The target was a dinitrogenase iron-molybdenum cofactor biosynthesis domain-containing protein from Bacteroidia. Its site combined largely hydrophobic strands with neighbouring helices and loops bearing charged side chains.

Target sequence: MNKIFAISSNGKTEKSFLDLRFGKCENVVIYNGDSGQYNILENPYKNSDHSGVQLIKFLKKEGVSVIITGEVGPAVSDMIHKEKLQLVLLQEEKIKIDEIIARLSKKPG

Starting 76-residue minibinder: MEELERAYEEFQERIEFYNYSQEEQKRIQSNPRYKRAFKLLKEAGLSASYALFAFRLPEEEMWEFIDELIEILESQ

Predicted starting complex, target first:
Amino acid sequence: MNKIFAISSNGKTEKSFLDLRFGKCENVVIYNGDSGQYNILENPYKNSDHSGVQLIKFLKKEGVSVIITGEVGPAVSDMIHKEKLQLVLLQEEKIKIDEIIARLSKKPG
Amino acid sequence: MEELERAYEEFQERIEFYNYSQEEQKRIQSNPRYKRAFKLLKEAGLSASYALFAFRLPEEEMWEFIDELIEILESQ
């Protein structure tokens, strides 16, 4: 099954780092596992109430099935589980977005 | 490095939909085996992004992946 991934980013380029915050992240990377293409979008909900829940709803509409981030709040965690999304937590603060994308590619090399 | 890429590719083909809760992932991340694998990656100058597949594998296969990383990195 081909997957579309969302990655929380602290900046606007692939040289940025994973943002350990999900709902309050600066940007979201949407990576298409089929095409290998990605887009980096400013998080429209970073200053909103219930930002993580709103972000999940947006990402589902974009076809995302896997969330890669550092931590989520309880409501988001429950929603991810209920909606059968995959959650992948990374423990390192300084992982670059392009490193993550390289690992998601089927034939890195 | 070549052994790491082969192990990575092998486990990449075993990825299925699997959903660890945040609590489960934090528990695994605190486990000394998990921590050792990522300490060894750092010491080898390699990216922690290898962790991406840990939580996309069933737990038994996730620990097989972690143990293989350790074995490869310790044999370097």

All structures were modelled, and all effects on binding were computed from them rather than measured. Each candidate mutated the running best binder, initially the starting design.

Q22E changed a helix 2 glutamine that hydrogen-bonded to the backbone of target V72 and lay against V72 and L89. Applied to the running best, it was predicted to disfavor binding and was dropped. No reliable pose emerged, but glutamate may have failed to replace the amide as a hydrogen-bond donor.

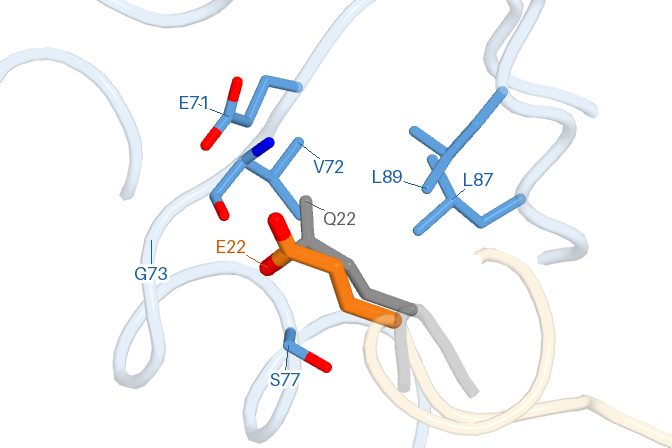
Q22E near target E71, V72 and L89, with the old side chain gray, the new one orange and target residues blue. In every panel, a dashed line is a polar contact in that particular model; the description keeps to bonds found in a majority of the models.

A48R replaced a helix 4 alanine nestled against target E92 and I95. Its predicted consequence was far weaker binding, and alanine stayed. The complex could not be modelled confidently; arginine probably needed more room than the site offered.

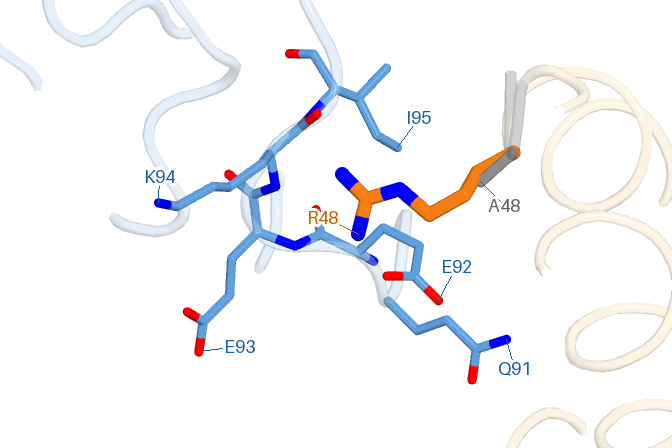
A48R overlaid on the earlier pose, beside target Q91, E92 and I95.

Y50W exchanged a helix 4 tyrosine resting on target R103. With it in place, the binder was expected to bind better and became the running best. Tryptophan kept that contact, perhaps offering arginine a broader aromatic face. Binder S49 gained packing against target I100, while binder E5 lost its salt bridge to R103.

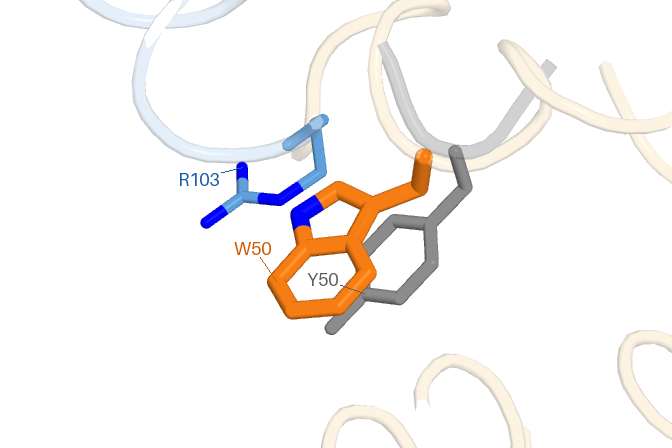
Y50W beside target R103.

L52K+F55L altered helix 4, where L52 contacted target I68, L90, R103 and L104, and F55 grazed target Q86 through L89. The pair strongly disfavored predicted binding and was discarded. No dependable pose resulted. Burying lysine among hydrophobic residues was a likely cost, although neither mutation was tested alone.

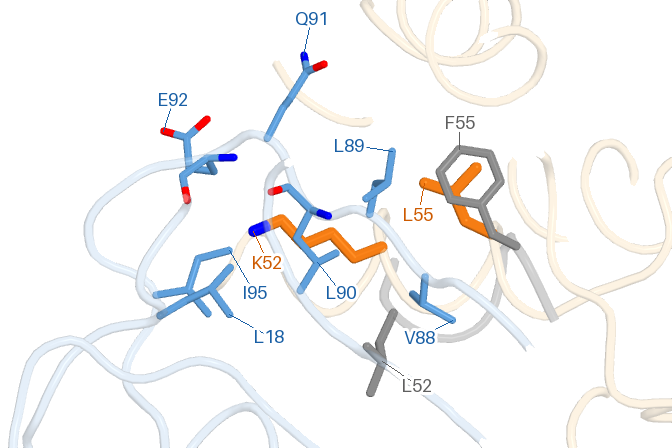
L52K+F55L overlaid on the earlier pose, near target V88, L89 and L90.

Q29R+S49R replaced a glutamine that engaged target Q91 and the L89 backbone, and a serine touching target E99 and I100. Computed binding worsened, and neither was kept. R29 preserved the glutamine's contacts, whereas R49 moved onto target R103. Binder Y8 lost R103 and binder Q25 lost its bond to L89, suggesting that the added bulk disturbed neighbouring interactions.

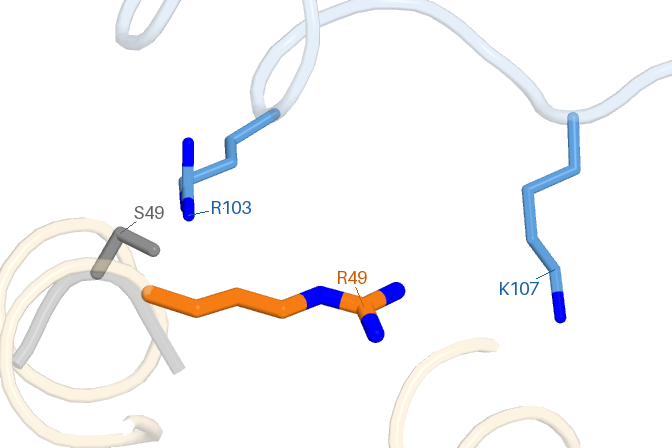
S49R near target R103 and K107, with the old binder overlaid on the new pose.

A51L+R56L changed a helix 4 alanine without persistent target contacts and an arginine that touched target F5 and V88 and hydrogen-bonded to Q86. With both in place, binding was predicted to be far better, and both were carried forward. L56 lay against V88, while L51 still had no steady partner. Leucine may have suited the hydrophobic strands or stabilized the binder's helix, but the contributions were not separated.

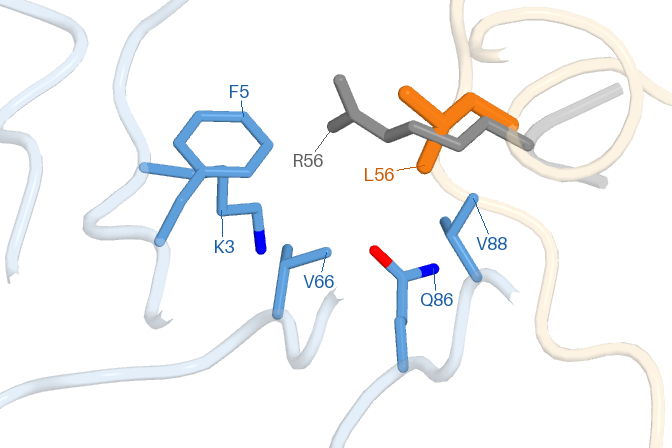
R56L near target F5, Q86 and V88.

Q12E+A48N altered a helix 1 glutamine contacting target M1 and K106, and the alanine beside target E92. Applied to the running best, the pair heavily disfavored modelled binding and was rejected. The binder's placement became uncertain. Crowding at position 48 would agree with A48R, although the new charge could also have contributed.

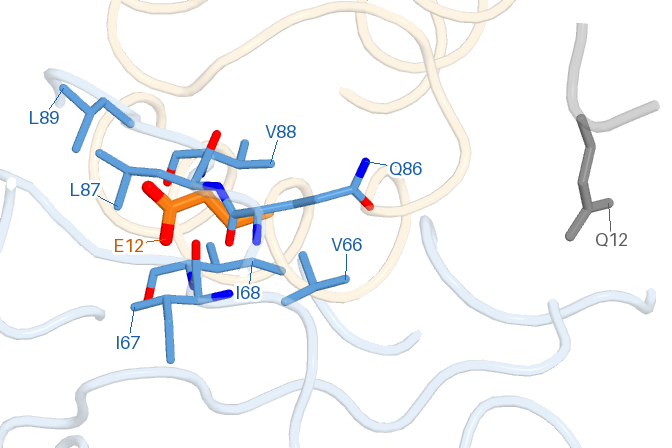
Q12E overlaid on the earlier pose, near target V66, I68 and V88.

L52W enlarged the leucine then lying against target I100 and L104. The predicted result was weaker binding, so leucine remained. Tryptophan reached target F5, R103 and L104, but hydrogen bonds from binder Q29 and S49 disappeared. Despite new polar contacts elsewhere, the ring probably fitted this patch less well.

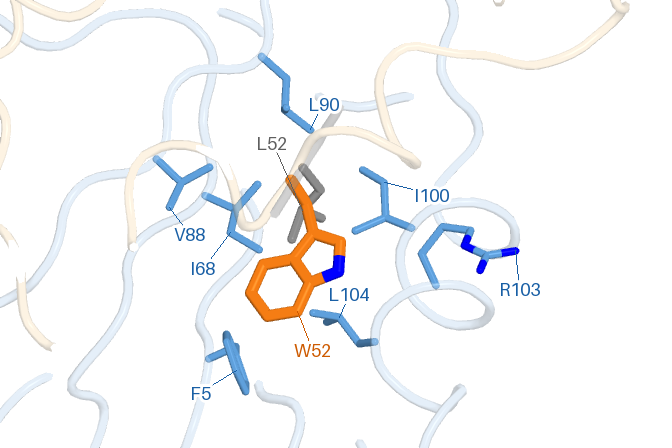
L52W among target F5, I100, R103 and L104.

W50E replaced the tryptophan lying on target R103. The resulting binder was expected to bind about equally well, and the running best stood. E50 and binder E5 both formed salt bridges with R103, which plausibly offset the lost aromatic packing.

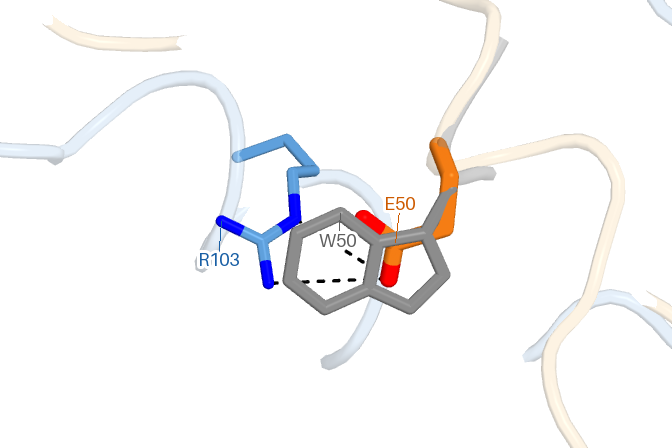
W50E beside target R103.

Q29N+A48W shortened the glutamine hydrogen-bonded to target L89 and Q91 and enlarged the alanine against target E92. Together they strongly disfavored predicted binding and were set aside. N29 only brushed Q91, while W48 contacted Q91 and E92. Lost reach at position 29, bulk at position 48, or both could have been responsible.

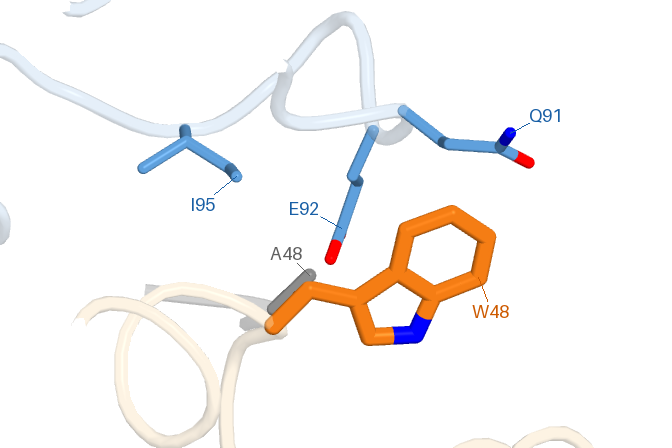
A48W near target Q91, E92 and I95.

F17T+F53Y changed a loop phenylalanine spanning target M1, K3, F5, V66 and Q86, and a helix 4 phenylalanine touching M1. Computed binding held roughly level, and the pair was not adopted. T17 retained only glancing contacts, while Y53 added a hydrogen bond to the backbone of target R103. Gain and loss may have cancelled.

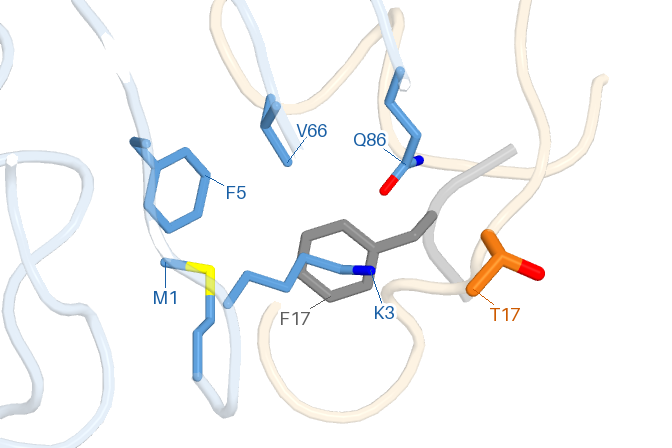
F17T near target M1, K3, F5, V66 and Q86.

Y34W+K42R altered helix 3, where Y34 had no lasting target contact and K42 formed a salt bridge with target E92. This candidate was expected to bind far worse and was dropped. Without a trustworthy pose, disruption of the binder's own packing could not be distinguished from disruption of the salt bridge.

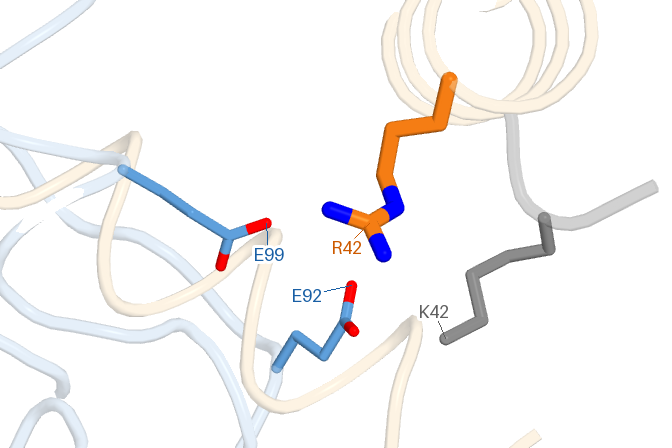
K42R overlaid on the earlier pose, near target E92 and E99.

Y8E+Q12W replaced the helix 1 tyrosine against target R103 and the glutamine against target M1 and K106. Applied to the running best, they sharply disfavored predicted binding, and the pair was discarded. No confident arrangement was found. Losing the tyrosine's packing was one possible cause, though the pairing left this unresolved.

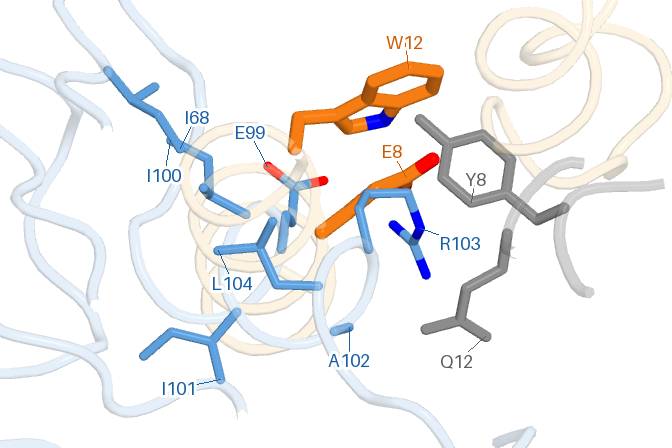
Y8E+Q12W overlaid on the earlier pose, near target I100, R103 and L104.

F38R replaced a helix 3 phenylalanine that scarcely reached target E92. Modelled binding improved, and the mutation was retained. R38 made no consistent target contact, so direct interactions did not explain the gain. Binder A48, S49 and L52 gained packing with target I95, I100 and R103, respectively, suggesting that helix 4 had settled differently.

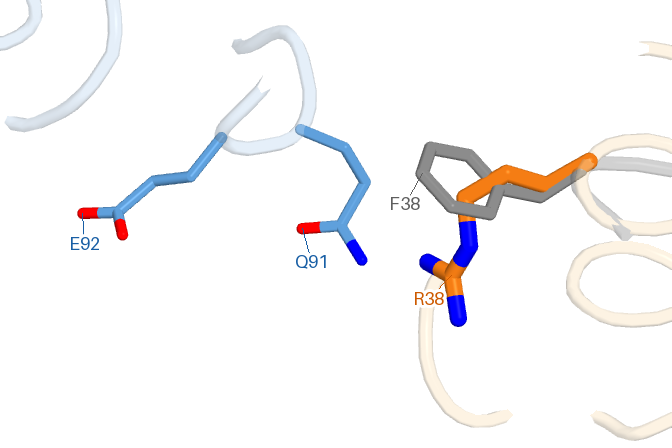
F38R near target Q91 and E92.

Q12W+W50E changed the glutamine then touching target K106 and the tryptophan on target R103. With both in place, the binder was predicted to bind better and became the running best. W12 spread across target M1, L104, S105 and K106, while E50 formed a salt bridge with R103. Because W50E alone had been neutral, W12 probably supplied the gain, although that comparison preceded F38R.

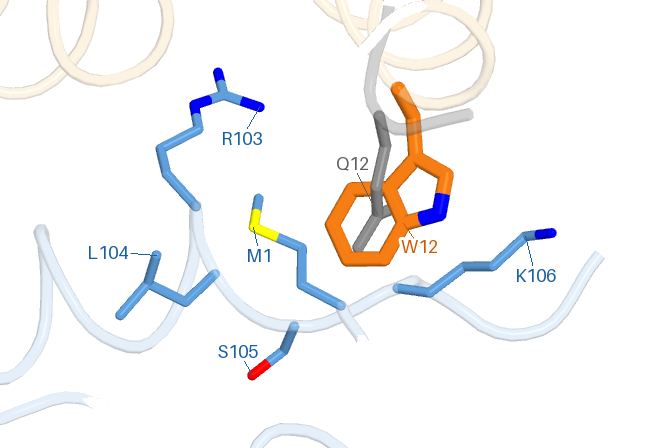
Q12W among target M1, L104, S105 and K106.

N19V replaced a loop asparagine whose backbone hydrogen-bonded to target Q86. It was predicted to disfavor binding and was not kept. Valine merely skimmed target L85, and the bond disappeared, perhaps because the branched side chain altered the loop's conformation.

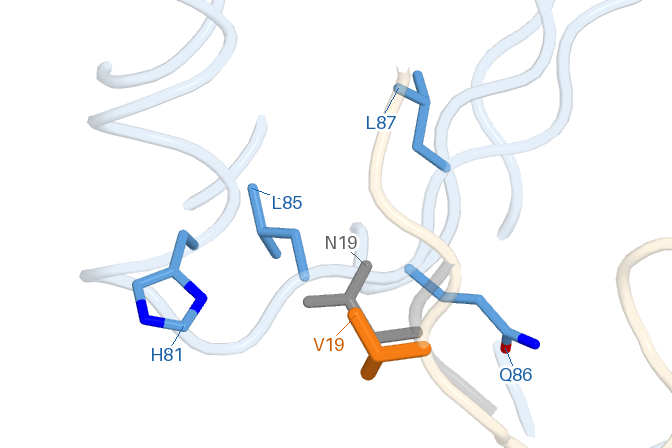
N19V near target H81, L85 and Q86.

The best design overall carried Q12W+F38R+Y50E+A51L+R56L relative to the start, and was predicted to bind far better, with a confidently modelled interface.

Final sequence: MEELERAYEEFWERIEFYNYSQEEQKRIQSNPRYKRARKLLKEAGLSASELLFAFLLPEEEMWEFIDELIEILESQ

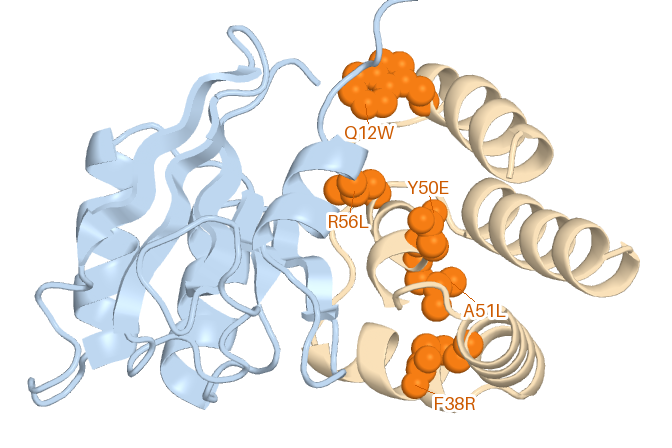
The final complex, with the target pale blue, the binder pale orange and side chains differing from the start as orange spheres.

Taken together, the predictions favored moderately sized hydrophobic residues on binder helix 4: alanine at 48 against target E92 and I95, leucine at 52 against target I68, I100 and L104, and the jointly tested leucines at 51 and 56. Binder glutamines 22, 25 and 29 supplied hydrogen bonds to the target backbone, while aromatic residues at 8 and 12 covered target R103 through K106. Complementary charges surrounded this core. Binder E5 and E50 paired with target R103, although tryptophan served about equally at 50, and binder R38 reached target E92 in the final model.

The predictions argued against glutamate at binder position 22, valine at 19, tryptophan at 52 and enlargement at 48. With less certainty, because they came from paired mutations, they also disfavored lysine at 52, arginine at 49, asparagine at 29, glutamate at 8 and Y34W+K42R.